The target is the bacterial glutathione S-transferase GST-6.0.

Target sequence: MLKLFYTPGTCSLASHIALEETGIDYTAVTVDFSKAEQTKPDYLAVNPKGRVPALVTDRGTITETPAILTYIAQSVPQAKLAPLDDAFEFARIQSFLSYLCSTVHVAHAHGRRGSRWADDAAAHEAMRAKVAANMTDCFQLIESTMLAGPFVTGETYSIADPYLFTIAGWLEPDGVDPARFPKILDHRNRMTQRPAVARVLAVLKG

Starting nanobody, numbered sequentially rather than by an antibody scheme: EVQLVESGGGLVQAGGSLRLSCVASGIDLSKGWMAWYRQPPGNERDWVATIDEYGSNYADSVKGRFTVSRDNAKNTLYLQMNSLEPEDTATYYCWDSIIQIWGQGTLVTVSS

In silico complex, binder last:
């Protein structure tokens, strides 16, 4: 039985949606950041990085969203969440996941996680001041060159789509008007119509 | 049940002010972010303002005139609209990021 550790409002939404899209049985377990559970020994035994998502399998724990999404696609090939028999196209999906993970998420994090890079308040303010511009640049590139159709790769839904949906949800809180990116906005609207997305969002109700 | 209910709209003359409210039920406002959007007659829904525990952001068209605020104890989101212009005429909606639902909207009409 797969077990996903997640927190509402975090990037763990991408992994949660991907699991739900597979139709397999899994357990979803909330990590409550308001109680600092991510820093407590019980959770650090699961993921010593103190972050979500974390996917527990019968063979051990997988962390980092691109790795989790890739594992889900490979473990449930009948769900057809990635082109597993086409090495080049699979690599193109992994490239997109890496861009979201290493560039876009990091740009976003400078607004709220500045203590990861500096201690003083003036540095945190300078980081926050750049977030809107950096997020705009990232999403302009996604809009113009990476989003090939109704889904990231074109007509076919993949593990790239839950991750884009999740990351694009940060536009407004980062001060970026999503109307600038009509393809991404259409993608967001299309994703909300998926039954698996609706089920995951229903679980997140307070 | 989960719902967002907007109120406070109405007819106002240009240069006037209104305060909109959005009361949330069944939603944990301590998580995620909330926003105001508006839909002018015959147009698409436009982002207006966002608030979370770290601060607020505004669309350029409303900066300096609108202020978003949140009272978590009352589970209520507010939009203070000052120096209203006819271009601000729209149905105003609140939105919650966690469960991604809309309110029913409240109409604001700004006459010249």
């Amino acid at each position: 039985m797969l077990k996903l550790f997640y927190t509402p409002g975090t990037c763990s939404l991408a992994s949660h949606i991907a699991l739900e899209e597979t139709g397999i049985d899994y357990t979803a377990v909330t990590v409550d950041f308001s109680k600092a559970e991510q820093t407590k020994p019980d959770y650090l035994a699961v993921n010593p990085k103190g972050r979500v998502p974390a996917l527990v399998t019968d063979r051990g724990t997988i962390t980092e969203t691109p790795a989790i999404l890739t594992y889900i696609a490979q473990s449930v090939p009948q769900a057809k969440l990635a082109p597993l028999d086409d090495a080049f196209e699979f690599a193109r999906i992994q490239s997109f996941l890496s861009y979201l993970c290493s560039t876009v998420h990091v740009a976003h994090a400078h607004g709220r996680r500045g203590s990861r890079w500096a201690d003083d308040a003036a540095a945190h303010e300078a980081m926050r001041a750049k977030v809107a511009a950096n997020m705009t640049d990232c999403f302009q590139l996604i809009e113009s060159t990476m989003l090939a159709g109704p889904f990231v790769t074109g007509e076919t839904y993949s593990i790239a789509d839950p991750y884009l949906f999740t990351i694009a949800g940060w536009l407004e809180p980062d001060g970026v008007d999503p109307a600038r990116f009509p393809k991404i906005l259409d993608h967001r609207n299309r994703m909300t119509q998926r039954p698996a997305v609706a089920r995951v969002l229903a679980v997140l109700k307070g | 049940e989960v719902q967002l209910v907007e109120s406070g709209g109405g007819l106002v003359q240009a240069g006037g002010s209104l305060r909109l409210s959005c009361v949330a039920s069944g939603i944990d406002l301590s998580k995620g972010w909330m926003a105001w959007y508006r839909q002018p007659p015959g147009n698409e829904r436009d982002w207006v303002a966002t608030i979370d525990e770290y601060g607020s952001n505004y669309a350029d068209s409303v900066k300096g005139r609108f202020t978003v605020s949140r009272d978590n104890a009352k589970n209520t989101l507010y939009l203070q609209m000052n120096s209203l212009e006819p271009e601000d005429t729209a149905t105003y909606y609140c939105w919650d990021s966690i469960i991604q639902i809309w309110g029913q909207g409240t109409l604001v009409t700004v006459s010249s």

All structures and changes in binding described here are computational predictions, not laboratory measurements.

## Trial 1: D52Y

D52Y makes the modelled interaction much weaker. In the starting design, Asp52 in the binder's CDR2 forms a salt bridge with target Arg112, whereas the variant cannot be placed reliably on the target. Tyrosine removes the negative charge and adds a bulky ring, and either could be responsible.

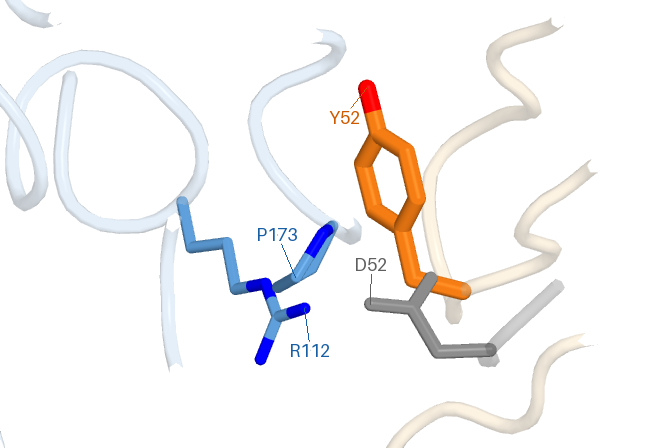
D52Y beside target Arg112 and Pro173, with the old side chain in gray, the new one in orange and target residues in blue. Dashes in these pictures mark polar contacts in a single prediction; the text follows the consensus of the predictions, so the two can differ.

## Trial 2: D28Y/T50K

With D28Y/T50K, the modelled interaction weakens sharply. Binder Asp28 in CDR1 has no persistent contact with the target, while Thr50 in CDR2 rests against target Glu172 and Pro173. The variant has no dependable binding position. A long, charged lysine may not fit where threonine sits, although the substitutions are not tested separately.

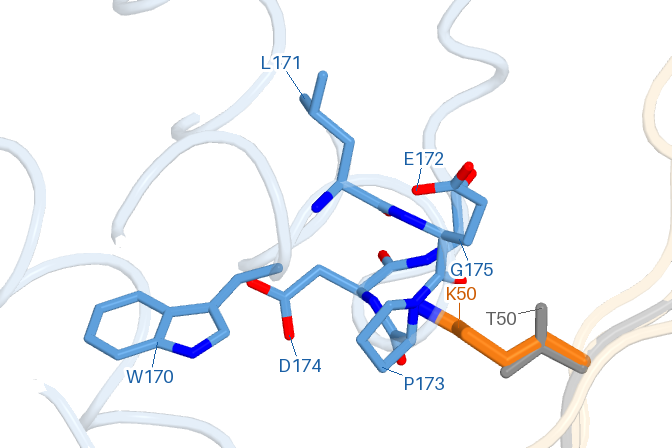
T50K near target Glu172, Pro173 and Gly175, with the variant overlaid on the earlier design's pose.

## Trial 3: D52G

D52G gives a weaker modelled interaction. Glycine gives up the salt bridge to target Arg112 and makes no lasting contact of its own. Binder Thr50 gains a hydrogen bond to the backbone of target Glu172, and binder Ile99 reaches target Leu204, but these do not compensate. The loss is smaller than with tyrosine, suggesting that the charge matters and that bulk adds a further penalty.

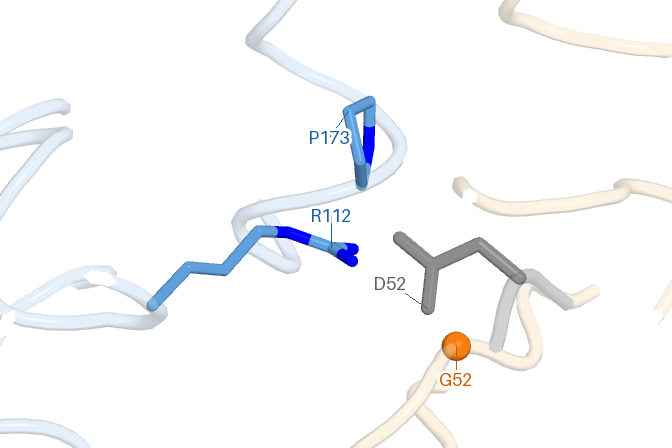
D52G beside target Arg112 and Pro173.

## Trial 4: I99L/Q100Y

I99L/Q100Y makes the modelled interaction stronger, and this variant becomes the running best. In the binder's CDR3, Leu99 keeps isoleucine's contact with target Lys205 and adds Leu204. Gln100 meets only target Leu201, whereas Tyr100 also reaches Leu13 and Phe165. Framework Trp47 additionally touches target Pro178. An aromatic ring plausibly covers this largely nonpolar patch better than a polar amide, though either substitution may contribute.

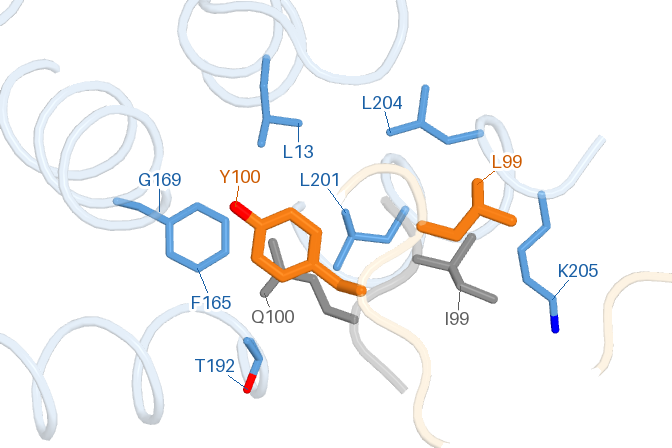
I99L/Q100Y among target Leu13, Phe165, Leu201, Leu204 and Lys205.

## Trial 5: W33Y/M34I/Y54F

The modelled interaction grows stronger with W33Y/M34I/Y54F, and all three substitutions join the running best. In CDR1, binder Trp33 hydrogen-bonds to the backbone of target Gly169 and lies against Glu172 and Pro173. Tyr33 keeps the Pro173 contact but otherwise engages Arg112, both touching it and hydrogen-bonding to it. Binder residue 34 stays out of the interface.

In CDR2, Phe54 loses tyrosine's hydrogen bonds to target Arg113 and the Arg112 backbone, but rests against both Arg112 and Arg128. Binder Trp95 gains contacts with target Glu172 and Arg188. Binder Thr50 trades its Pro173 contact for a hydrogen bond to the Glu172 backbone, and binder Asn57 loses its bond to the Pro173 backbone. Aromatic rings pair well with arginine's flat, charged end, which may explain the gain, but no single substitution can be credited.

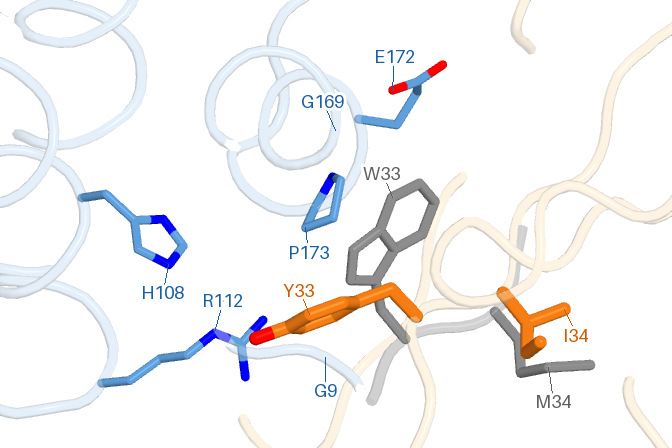
W33Y/M34I near target Arg112, Gly169, Glu172 and Pro173.

## Trial 6: T50K/D52I

T50K/D52I leaves the modelled interaction far weaker. In the running best, Thr50 hydrogen-bonds to the backbone of target Glu172 and Asp52 pairs with target Arg112. With both replaced, the binder's placement becomes uncertain. Isoleucine cannot form the salt bridge and lysine may crowd its site, so both could contribute.

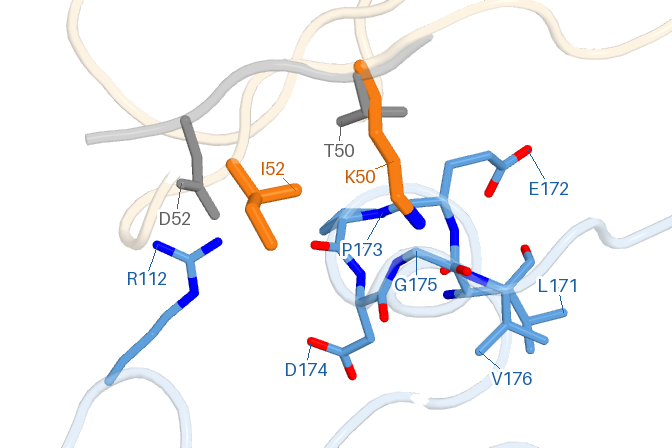
T50K/D52I near target Arg112, Glu172 and Pro173, with the variant superimposed on the earlier design's pose.

## Trial 7: Y33W/Y100Q

Y33W/Y100Q, which restores two starting residues, weakens the modelled interaction. Trp33 returns to target Gly169 and Glu172 and lets go of Arg112. Tyr100, which in the running best touches target Phe165, Arg188, Thr192 and Leu201, gives way to a glutamine that meets only Leu201. Binder Thr50 and Asn57 resume their starting contacts, and Trp95 loses target Glu172 and Arg188. The result supports the tyrosines as a pair without separating their roles.

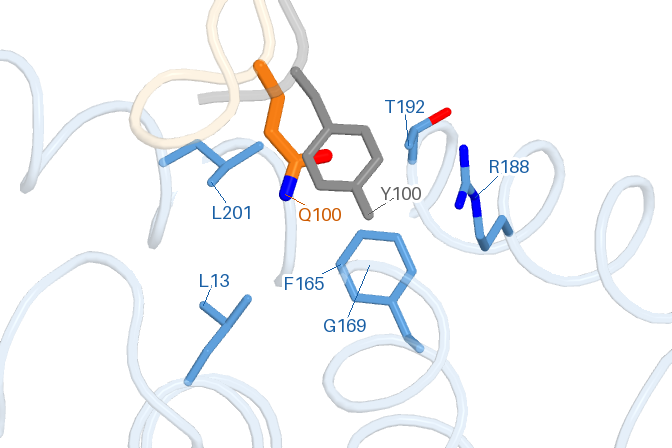
Y100Q near target Phe165, Arg188, Thr192 and Leu201.

## Trial 8: Y100D

Y100D alone makes the modelled interaction much weaker. Aspartate only grazes target Thr192, Leu201 and Lys205, leaving behind tyrosine's contacts with Phe165 and Arg188. Binder Trp95 also loses Arg188 and Ile98 loses target Pro8, while Thr50 regains Pro173. No salt bridge forms despite the basic residues nearby, so this site appears to need a large, uncharged surface more than a complementary charge.

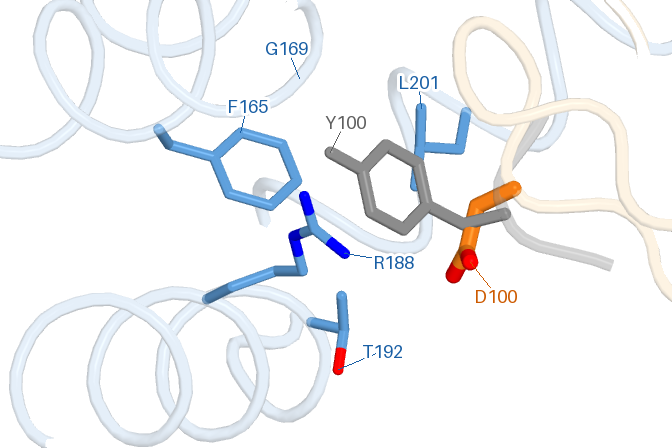
Y100D near target Phe165, Arg188, Thr192 and Leu201.

## Trial 9: G26H/L99I

With G26H/L99I, the modelled interaction is weaker. Binder residue 26 in CDR1 makes no regular contact with the target before or after, and Ile99 touches target Leu204 and Lys205 just as leucine does. The contacts do not explain the decline, though an altered loop shape or side-chain fit is possible.

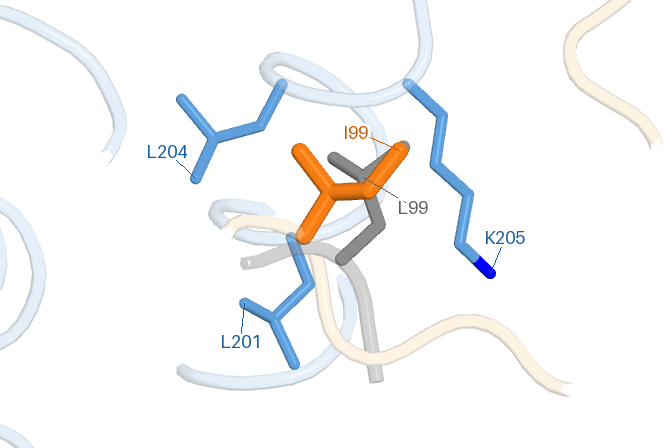
L99I beside target Leu201, Leu204 and Lys205.

## Trial 10: F54Y/N57G/L99I

F54Y/N57G/L99I produces a much weaker modelled interaction. Binder Tyr54 keeps target Arg112 and Arg128, and Ile99 keeps Leu204 and Lys205. Gly57, however, loses asparagine's contact with target Gly175, and binder Trp95 parts from Arg188. Glycine may leave a gap and loosen CDR2, but its effect cannot be separated from the two reversions.

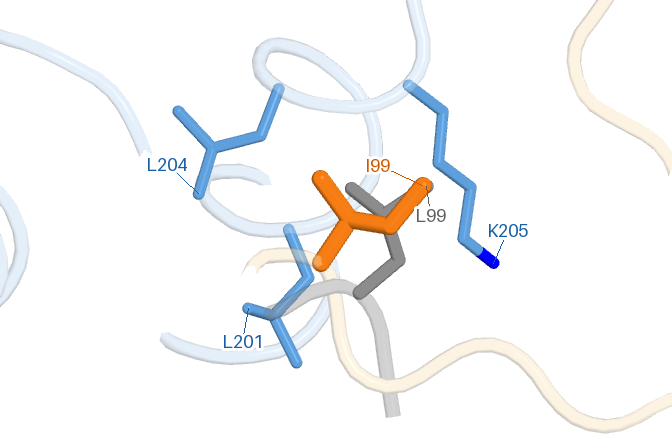
L99I with target Leu201, Leu204 and Lys205.

## Trial 11: S97Y/L99Y/Y100T

The modelled interaction becomes far weaker with S97Y/L99Y/Y100T. In CDR3, Ser97 only brushes target Gly169 and Pro173, while Tyr97 settles against Glu172 and Pro173. Tyr99 leaves target Leu204 and Lys205 for Pro8, Thr100 retains only Leu201, and binder Trp95 loses Glu172 and Arg188. Aromatic rings elsewhere in the loop apparently do not replace the contacts lost at positions 95, 99 and 100.

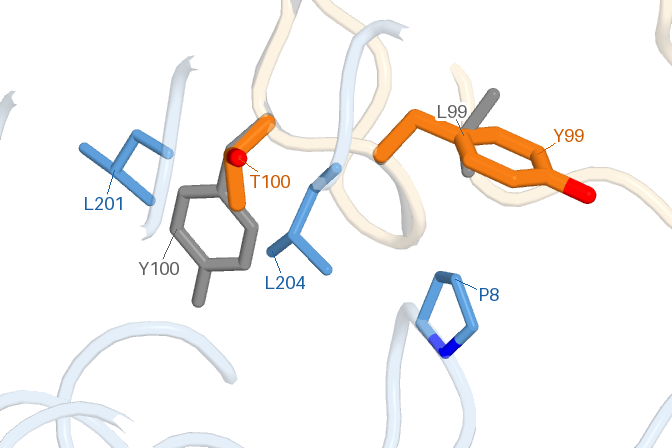
L99Y/Y100T near target Pro8, Leu201 and Leu204, with the old binder overlaid on the new pose.

## Trial 12: D52Y/I101P

D52Y/I101P greatly weakens the modelled interaction. It replaces the binder's salt-bridge partner for target Arg112 along with CDR3 Ile101, which touches target Lys205, and no reliable arrangement of the complex emerges. Proline could distort the backbone, but D52Y alone has a similar effect on the starting design, so little can be concluded about position 101.

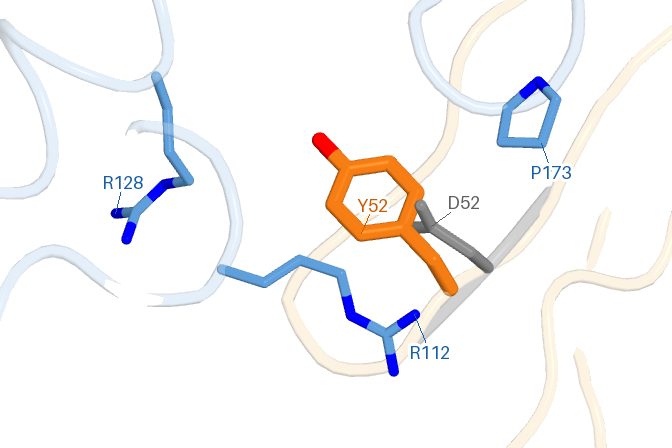
D52Y near target Arg112, Arg128 and Pro173.

## Trial 13: N57M/W95R

With N57M/W95R, the modelled interaction is much weaker. Met57 keeps asparagine's contact with target Gly175. At the base of CDR3, Trp95 lies against both target Glu172 and Arg188, whereas Arg95 forms a salt bridge with the glutamate but brings its positive charge close to the arginine. Binder Phe54 loses target Arg112, Leu99 loses Lys205 and Tyr100 loses Thr192. A neutral ring probably suits these oppositely charged neighbours better, though Met57 may share the responsibility.

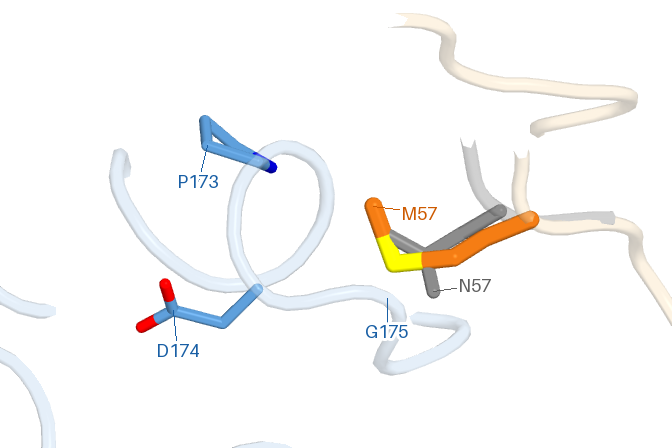
N57M beside target Pro173, Asp174 and Gly175.

## Trial 14: T50K/W95Q

T50K/W95Q causes a large weakening of the modelled interaction. Lys50 hydrogen-bonds to the backbone of target Pro173 instead of Glu172 and forms no salt bridge. Gln95 keeps none of tryptophan's contacts. Binder Tyr33 loses target Arg112 and Leu99 loses Leu204, while binder Asp60 gains a backbone hydrogen bond with target Asp177 that brings like charges together. Such scattered changes suggest that the binder shifts on the target, which either substitution could cause.

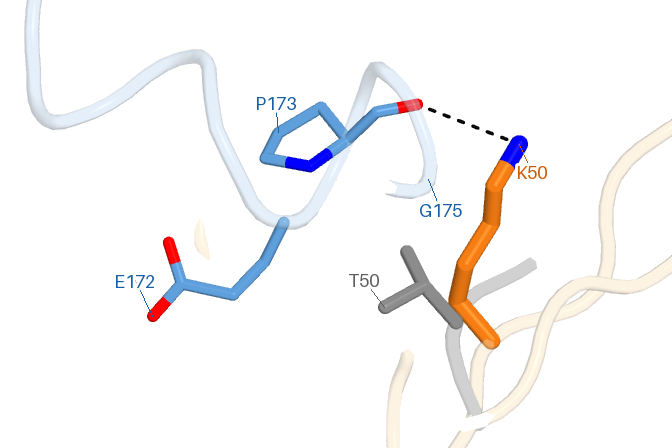
T50K beside target Glu172, Pro173 and Gly175.

## Trial 15: Y33S/F54M/Y100F

Y33S/F54M/Y100F yields a far weaker modelled interaction. Binder Ser33 still touches target Pro173 but no longer reaches Arg112, while Met54 preserves the contacts with Arg112 and Arg128. Phe100 keeps target Phe165, Arg188 and Leu201 but loses Thr192, and binder Trp95 loses Arg188. Removing the aromatic rings around Arg112 is a plausible cause, although tyrosine's hydroxyl at position 100 may also matter.

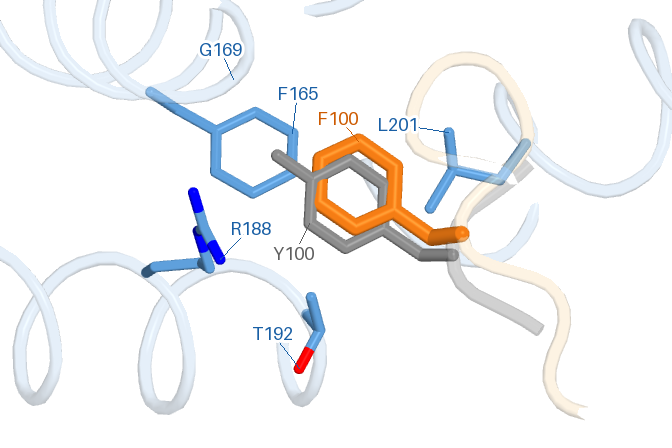
Y100F near target Phe165, Arg188, Thr192 and Leu201.

## Trial 16: N57R/Y100L

The modelled interaction weakens greatly with N57R/Y100L. The substitutions replace Asn57, which rests on target Gly175, and Tyr100, which spans the patch around target Phe165. The variant's position on the target is too uncertain to assign contacts. Leucine may be too small to cover the patch, or arginine too long for its site.

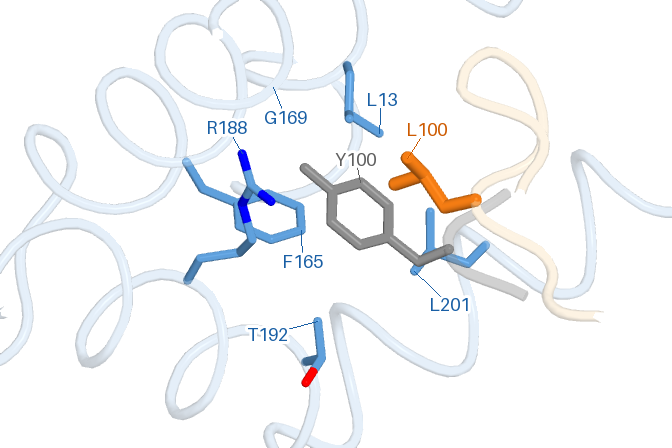
Y100L near target Phe165, Arg188, Thr192 and Leu201.

## Trial 17: L29I

L29I makes the modelled interaction stronger, and the substitution joins the running best. Neither leucine nor isoleucine at this CDR1 position stays in contact with the target, so the contacts offer no explanation. Isoleucine's different branching might help position the loop that carries binder Tyr33.

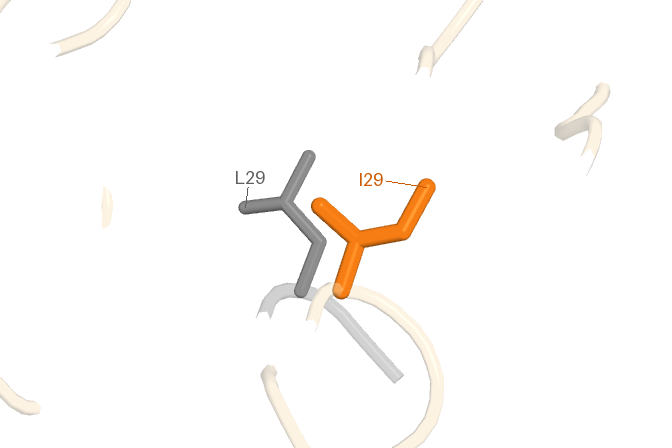
L29I, with no target residue close enough to be drawn.

## The final design

The best design overall carries L29I/W33Y/M34I/Y54F/I99L/Q100Y. Its modelled interaction is much stronger than that of the starting nanobody, and its interface is predicted with confidence.

Final sequence: EVQLVESGGGLVQAGGSLRLSCVASGIDISKGYIAWYRQPPGNERDWVATIDEFGSNYADSVKGRFTVSRDNAKNTLYLQMNSLEPEDTATYYCWDSILYIWGQGTLVTVSS

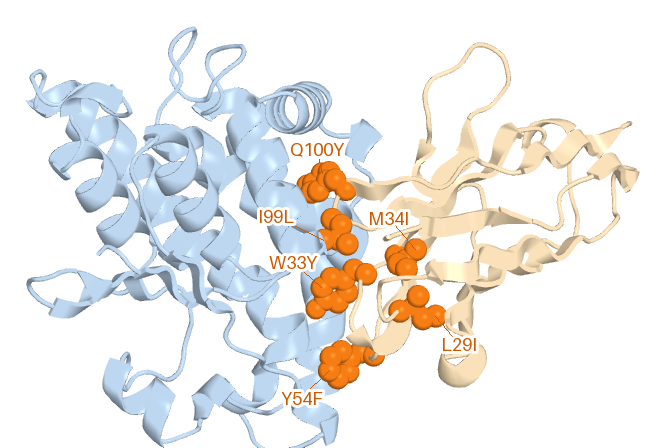
The final complex, with the target in pale blue, the binder in pale orange and side chains that differ from the start as orange spheres.

## What the predictions favor

At target Arg112, the predictions favor a negative charge flanked by aromatic rings. Binder Asp52 supplies the salt bridge, Tyr33 adds a hydrogen bond, and Phe54 extends to target Arg128. Single substitutions support the aspartate directly, whereas the evidence for the rings comes from combinations.

Along the target stretch from Glu172 to Pro178, the favored side chains are uncharged. Small, polar Thr50 hydrogen-bonds to the Glu172 backbone, and Asn57 rests on Gly175. Framework Tyr37 and Trp47, which are never varied, also cover this stretch, and Trp95 contacts both target Glu172 and Arg188.

At the patch formed by target Phe165, Arg188, Thr192 and Leu201, the predictions favor a large aromatic residue at binder position 100, with tyrosine the best supported. Aliphatic side chains complete the interface, with Ile98 at target Pro8 and Gly9, Leu99 at Leu204 and Lys205, and Val2 and Ile101 at Lys205. Away from the interface, isoleucine is preferred to leucine at position 29.

The clearest changes to avoid are removing the charge at binder position 52, especially in exchange for bulk, and placing aspartate at position 100. Lysine at 50 and replacements of Asn57 or Trp95 appear only in variants with much weaker modelled interactions, though always alongside other substitutions.